# Minibinder variants against ribosomal protein uL24

An arginine on a loop of bacterial large ribosomal subunit protein uL24 gave the binding site a long, positively charged side chain, alongside strands bearing both hydrophobic and polar residues. A 78-residue helical minibinder was varied against this surface. All structures and effects on binding were predicted by a model, so they are plausible estimates and not measurements.

Target sequence: MKIKTGDNVKVLTGKDHGKTGKVTQTLFHEQKQRWFVVVEGLNAMKRHMKPRQRGEKGQVLELSRPVDASNVMVIDPSSKKPTRVGYKKEGSTKKRIAKVSGEYLD

Starting binder: GREELRRRLDRLRERILAALKAGDILAALYYMAIMKLLRAFDEAARQDGGERTRGAFRRVDYFLDGIEEAFAEFKARQ

A model of the two together, with the target as the first chain:
């Protein structure tokens, strides 16, 4: 998968359409054969947890639900535009490039 | 203790990951929560001992209980 943890992405579909954020985790879903990503601060749900001691307030567990990687697009840090990801060989390795600018993403 | 808390975190992580690989996309929600707790645990474990460090472990333990409950409820509804 061409999206990596740390990338800034734009959400292309759903209630968070047009919003941006940093990818905090990538996950491969074996049964669906699709990649999912978690974007910081987006698609969140909250669970209130009971206090352990009398007189204390419970805490809120905030969970960011994963989204399908096909529904996000990497933001090129150099041009600040959404971009497709390409690759350019450097020696024995490949490095990601932003197709919109030709600049490296790594 | 500290080592027992780490073992609970690791076991829960593996259970959640197995459910995710078995096709349960909602398990990914709990996987991300447990990964955040593992990060908080590792941060606290790198510090010298003391009251702040013990407080951090108690906080991780509290949230771990919450995640364990949520995941158990999720599995029961399948």
């Amino acid at each position: 998968m061409k999206i990596k943890t740390g990338d800034n992405v734009k959400v292309l579909t759903g209630k968070d359409h047009g919003k941006t954020g940093k990818v905090t985790q990538t996950l491969f879903h074996e049964q669906k054969q699709r990649w999912f990503v978690v974007v910081e601060g987006l698609n969140a749900m909250k669970r209130h947890m009971k206090p352990r001691q009398r007189g204390e307030k419970g805490q809120v567990l905030e969970l960011s639900r994963p989204v399908d990687a096909s529904n996000v697009m990497v933001i090129d840090p150099s041009s600040k535009k959404p971009t497709r990801v390409g690759y350019k060989k450097e020696g024995s390795t490949k490095k990601r490039i932003a197709k919109v600018s030709g600049e490296y993403l790594d | 203790g500290r080592e027992e808390l780490r073992r609970r975190l690791d076991r829960l992580r593996e259970r959640i990951l197995a459910a995710l690989k078995a096709g349960d996309i909602l398990a990914a929600l709990y996987y991300m929560a447990i990964m955040k707790l593992l990060r908080a645990f590792d941060e606290a474990a790198r510090q010298d001992g003391g009251e702040r460090t013990r407080g951090a472990f108690r906080r991780v333990d509290y949230f771990l209980d919450g995640i364990e409950e949520a995941f158990a409820e999720f599995k029961a509804r399948q």

Initially, binder helix 2 lay against target residues including L27, F36 and L63, while helix 3 met R47, M49, Q59 and the loop arginine, R52. Each candidate carried mutations in the binder and was compared with the baseline, the best design up to that point.

## Helix 3 and the R52 loop

After Y62K, the binder was predicted to bind more loosely. Y62 on helix 3 had hydrogen-bonded to the target backbone at M49, K50 and Q59 and rested against M49, R52 and Q59. With lysine, the binder could not be placed reliably. Losing the ring and adding a positive charge near target R52 may both have contributed. The starting design remained the baseline.

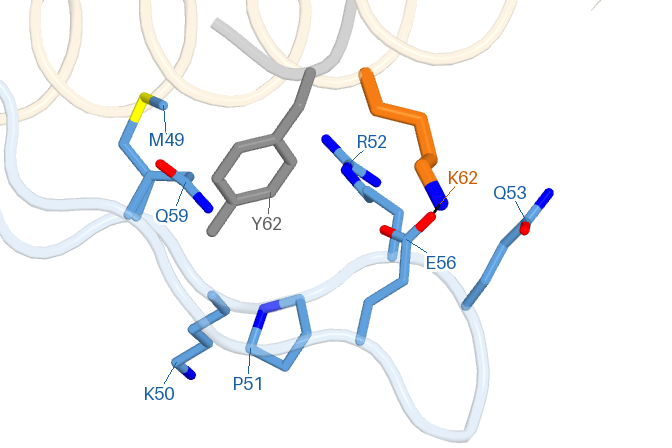
Y62K beside target M49, K50, R52 and Q59, with the old side chain in gray, the new one in orange and target residues in blue. In every panel, a dashed line is a polar contact in that particular model; the text goes by what most predictions agree on, which may be fewer bonds.

Y31W with D65W was a predicted setback. Y31 on helix 2 had contacted target L27, and D65 on helix 3 had formed a salt bridge with target R52. The candidate yielded no dependable binding geometry and was dropped. Tryptophan is bulky and cannot replace an acid in a salt bridge, but neither mutation was tested alone.

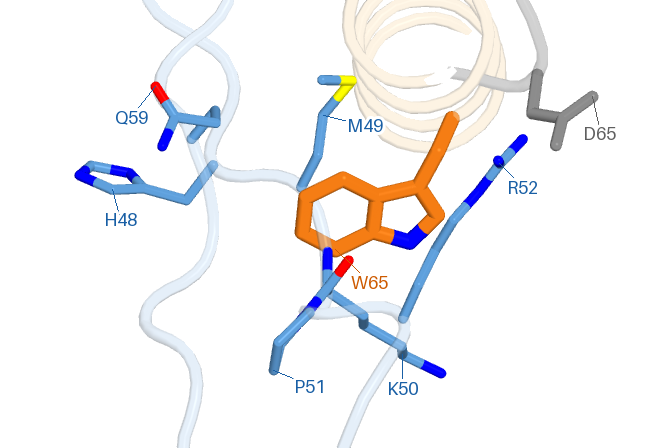
D65W near target M49, R52 and Q59, with the variant laid onto the earlier design's pose.

## The strand surface and its flanks

In the prediction, L29P seemed to help binding. Leucine at this helix 2 position had touched target M45, L63 and R65, whereas proline lay along the continuous stretch from L63 to P66. Elsewhere, binder I25, M32 and Y62 gained contacts with target L27, T24 and K50, respectively, while binder L20, K21 and Y31 lost theirs. Proline is often tolerated near the start of a helix, and its compact ring may have fitted this surface more closely. L29P entered the baseline.

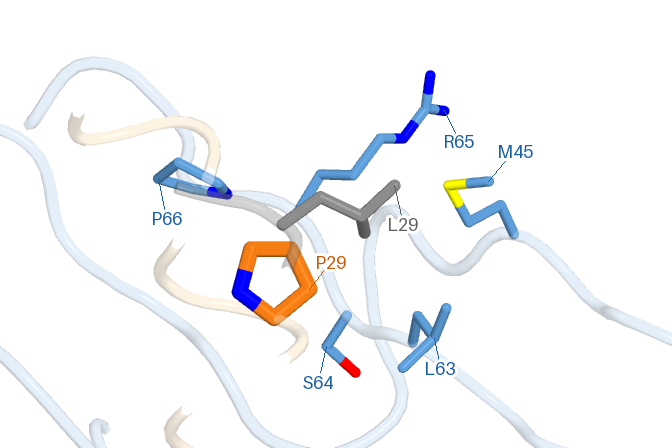
L29P with target M45, L63, S64, R65 and P66.

According to the structural model, Y62K with A70Q left binding about the same. The binder adopted a different pose, in which K62 had no stable partner to replace the tyrosine's packing and backbone hydrogen bonds. Position 70, also on helix 3, moved from target R47 to L63. The rearrangement may have offset the loss of tyrosine, though the contacts did not show how. Neither mutation was kept.

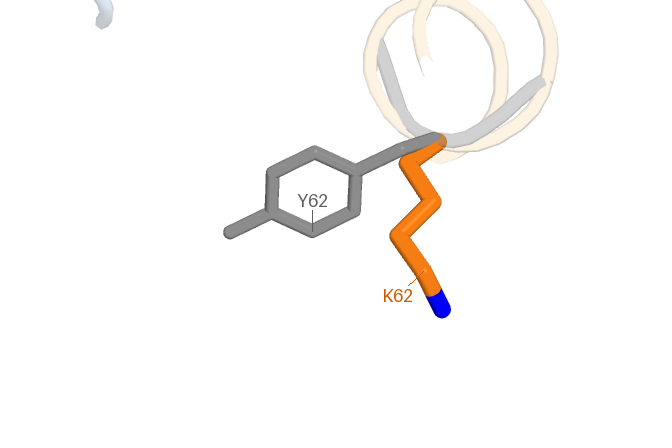
Y62K, with the old binder laid onto the new pose and no target residue near enough to be drawn.

After I25V, the binder was expected to bind much as before. The shorter side chain on helix 2 still met target L27 and H29 but no longer reached F36, and binder L26 picked up target P66. A smaller branched hydrophobic residue thus appeared adequate, but the baseline retained I25.

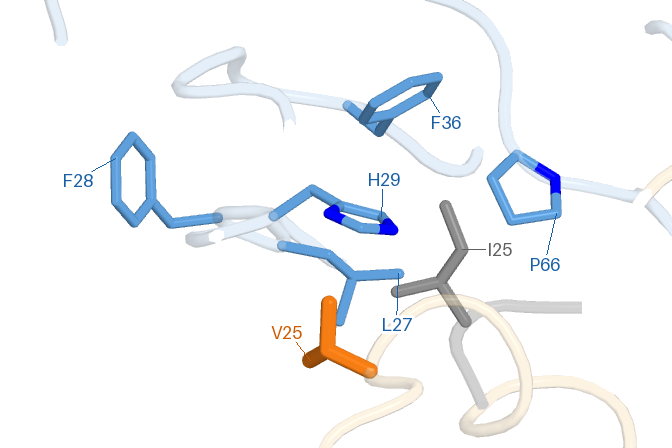
I25V with target L27, H29, F36 and P66.

## Side chains facing target residues 49 to 59

Y62D amounted to a setback in predicted binding and was discarded. Aspartate formed a salt bridge with target R52 but gave up the tyrosine's contacts with M49, K50 and Q59, including the backbone hydrogen bonds. Helix 2 contacts also changed, with binder P29 leaving target L63 and S64. The new charge pair apparently did not repay these losses.

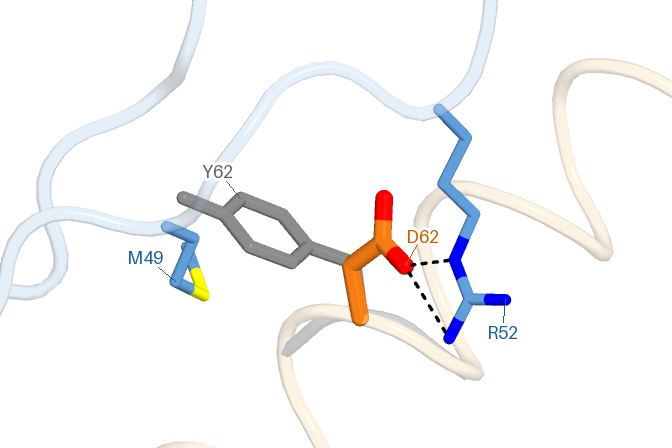
Y62D near target M49 and R52, with the old binder laid onto the new pose.

Y62E appeared to strengthen the modelled binding. Glutamate exchanged the tyrosine's contacts for packing against target P51 and R52 and a hydrogen bond to the R52 backbone. Binder L26 also gained target H29 and F36. The improvement came despite like charges approaching each other: binder E62 near target E56, and binder R8 near target R52. Being one methylene longer than aspartate may have let glutamate reach the loop backbone. Y62E joined L29P in the baseline.

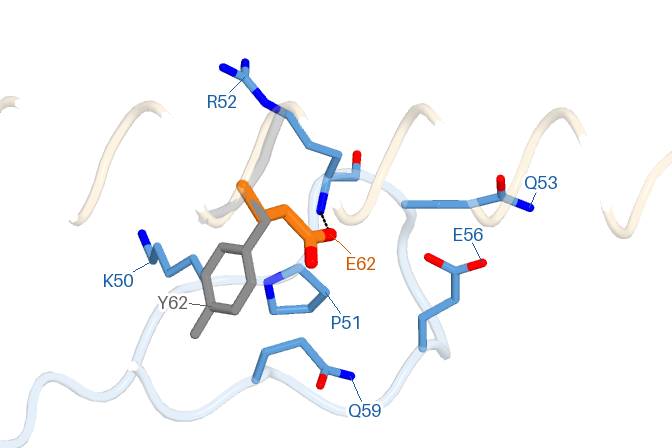
Y62E near target P51, R52 and E56, with the old binder laid onto the new pose.

The model indicated that R58A with E62Y decreased binding. R58 on helix 3 had lain against target R52 and Q53, hydrogen-bonded to Q53 and formed a salt bridge with E56, whereas alanine only grazed R52. The pose shifted and Y62 recovered its earlier contacts. Since tyrosine had already ranked below glutamate, the loss could not be assigned to R58A alone. The baseline was unchanged.

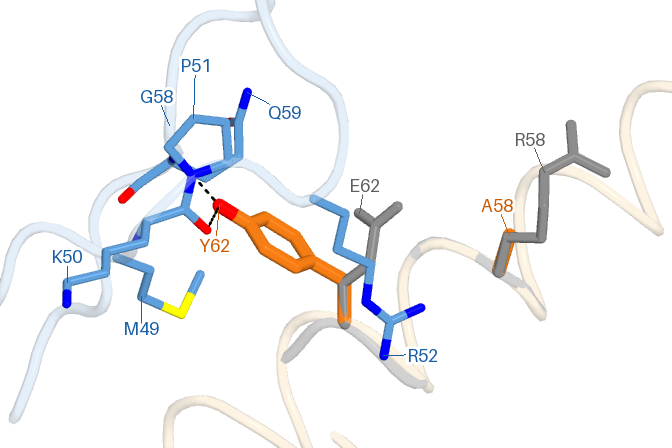
E62Y and R58A near target M49, K50, R52 and Q59, with the old binder laid onto the new pose.

After R58S, the binder was predicted to bind far more loosely. Serine made only marginal contact with target R52 and lost the arginine's bonds to Q53 and E56. This single mutation suggested that the reach and charge of R58 mattered, perhaps partly by balancing target E56 near binder E62. R58 was retained.

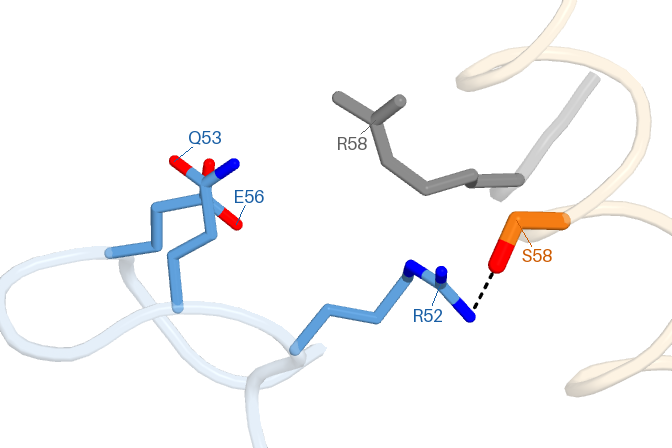
R58S with target R52, Q53 and E56.

The computed result for E62Q was a setback. Glutamine still touched target R52 but lacked the glutamate's P51 contact and backbone hydrogen bond. The two side chains are similar in size, so this result and Y62D together suggested that glutamate's advantage required both its charge and its length. E62 stayed.

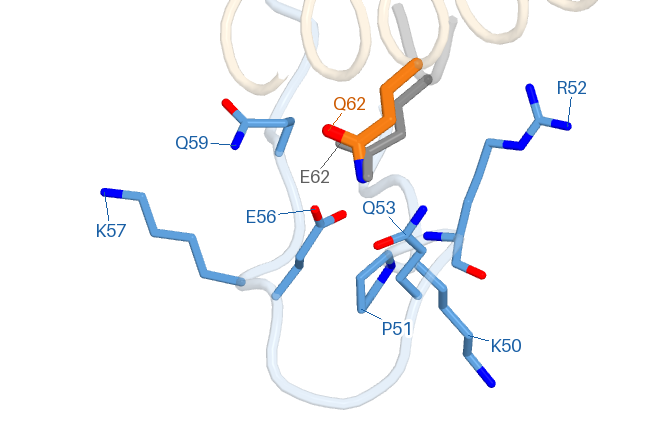
E62Q with target P51, R52, E56 and Q59.

E62Y with F63M seemed to hurt predicted binding severely. Tyrosine replaced the glutamate's bond to the target R52 backbone with bonds to the backbone of M49, K50 and Q59. Next to it, binder F63 had covered target M49, Q59 and L61, but methionine reached only M49. Loss of the broad aromatic face plausibly added to the cost of removing E62, although F63M was not isolated. Both mutations were dropped.

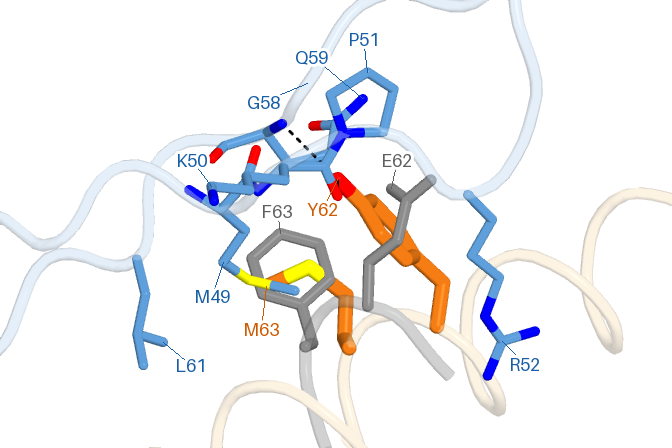
E62Y and F63M with target M49, R52, Q59 and L61.

## Where the helices meet the strands

According to the structural model, I25N greatly decreased binding. Isoleucine had packed against target L27 and H29, and with asparagine no reliable pose emerged. Given that valine had been tolerated earlier, the likely problem was a polar amide on a patch suited to hydrocarbon. I25 was kept.

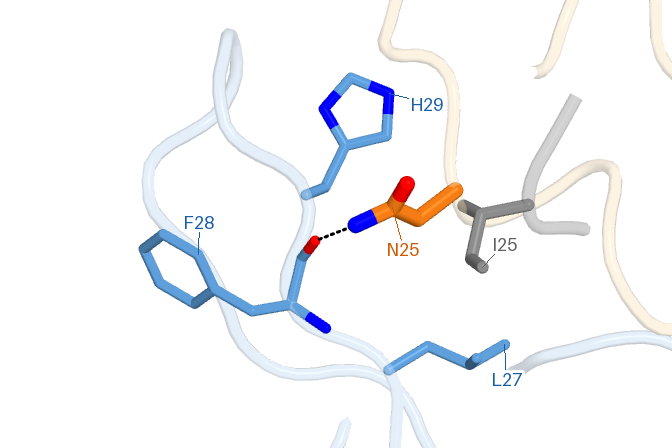
I25N with target L27, F28 and H29.

After G66K, much looser binding was expected. Glycine on helix 3 had only brushed target R47, M49 and L61. Lysine contacted target M45 in a shifted pose, which also brought binder A33 and L37 onto target L63 and L61. The absence of a side chain had probably allowed the helix to sit close to the target. G66 remained in the baseline.

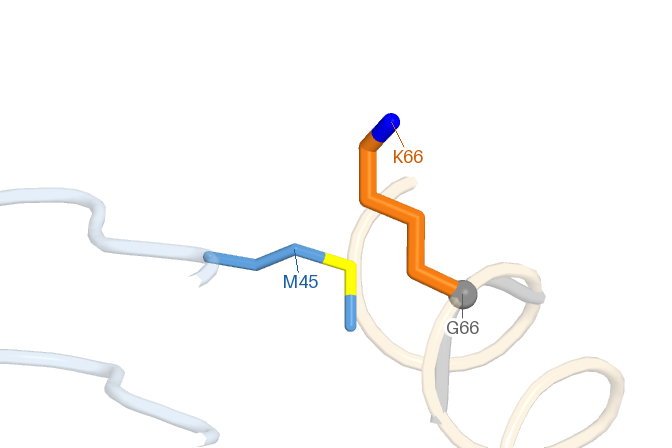
G66K near target M45, with the old binder laid onto the new pose.

L26E with M32D was a large predicted improvement. On helix 2, L26 had contacted target H29, F36 and P66, whereas glutamate formed a salt bridge with target R65. M32 had scarcely reached target Q25 in the baseline, but aspartate packed against it and hydrogen-bonded to both T24 and Q25. Binder I25 took over target F36 and P66, and binder A28 gained a backbone hydrogen bond with Q25. The pair apparently added polar bonds while leaving much of the hydrophobic patch covered, though their separate shares were unknown. Both were carried forward.

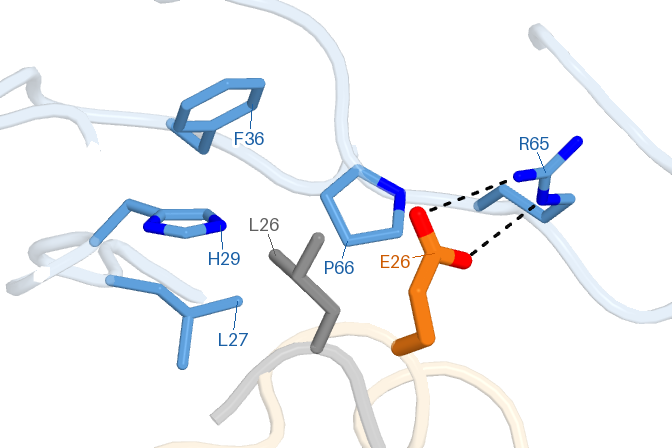
L26E with target H29, F36, R65 and P66.

D32E with A33I appeared to weaken modelled binding sharply. E32 preserved the hydrogen bonds to target T24 and Q25, and the neighboring I33 packed against target L61, where alanine had only skimmed L61 and L63. Binder P29 lost target P66, but new polar contacts formed with target R47 and K50. The contacts did not explain so large a decline, and neither mutation was kept.

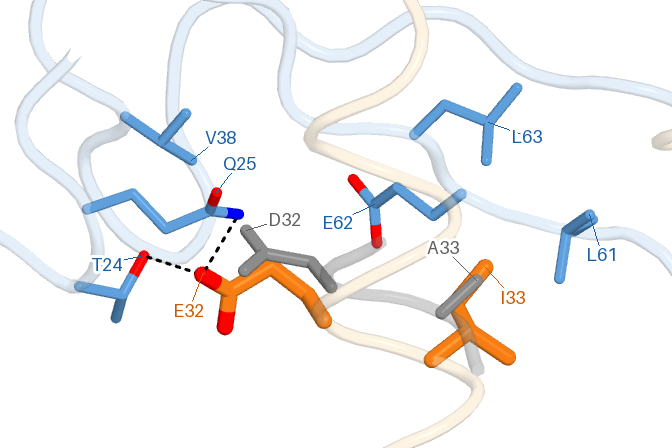
D32E and A33I with target T24, Q25, L61 and L63.

In the model, A28Q with A70K greatly decreased binding. Binder A28 had made the backbone hydrogen bond with target Q25, and A70 had rested on target R47. The candidate could not be positioned with confidence and was discarded. Glutamine may have crowded the strand, or lysine may have been repelled by R47, but the two effects were not separated.

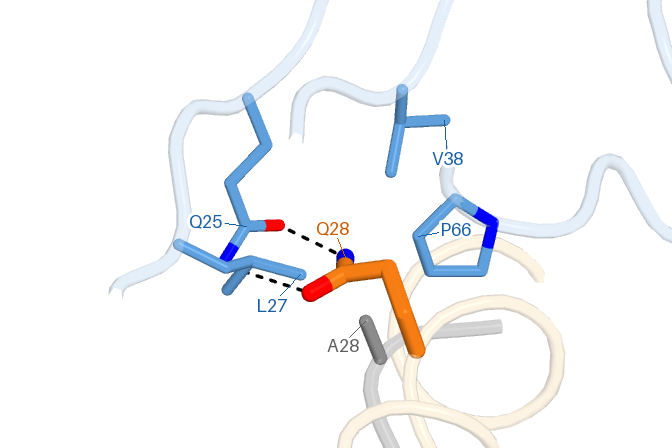
A28Q with target Q25, L27, V38 and P66.

## The complete interface

The best design carried L26E, L29P, M32D and Y62E. It ranked far above the starting binder, and its interface was predicted with confidence.

Final binder: GREELRRRLDRLRERILAALKAGDIEAAPYYDAIMKLLRAFDEAARQDGGERTRGAFRRVDEFLDGIEEAFAEFKARQ

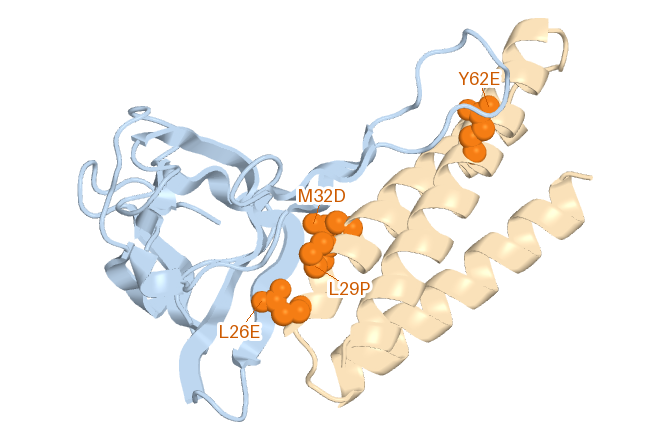
The final complex, with the target in pale blue, the binder in pale orange and side chains that differ from the start as orange spheres.

On binder helix 2, the predictions favored a branched hydrophobic residue at 25 against target L27 and H29, and proline at 29 along target L63 to P66. They also favored E26 and D32 as a pair, directed at target R65 and at T24 and Q25, respectively.

On helix 3, they favored arginine at 58 and glutamate at 62 facing the target's R52 loop, with glycine at 66. The best design also retained acids at 61 and 65 for target R52, an acid at 73 for target R47, and an aromatic ring at 63 over target M49 and Q59, though these were not tested individually.

The predictions argued against a polar residue at 25, a short one at 58, lysine at 66, and aspartate, glutamine or lysine at 62. Less directly, the paired mutations cautioned against added bulk where binder positions 28, 31, 32 and 33 approached the target's strands.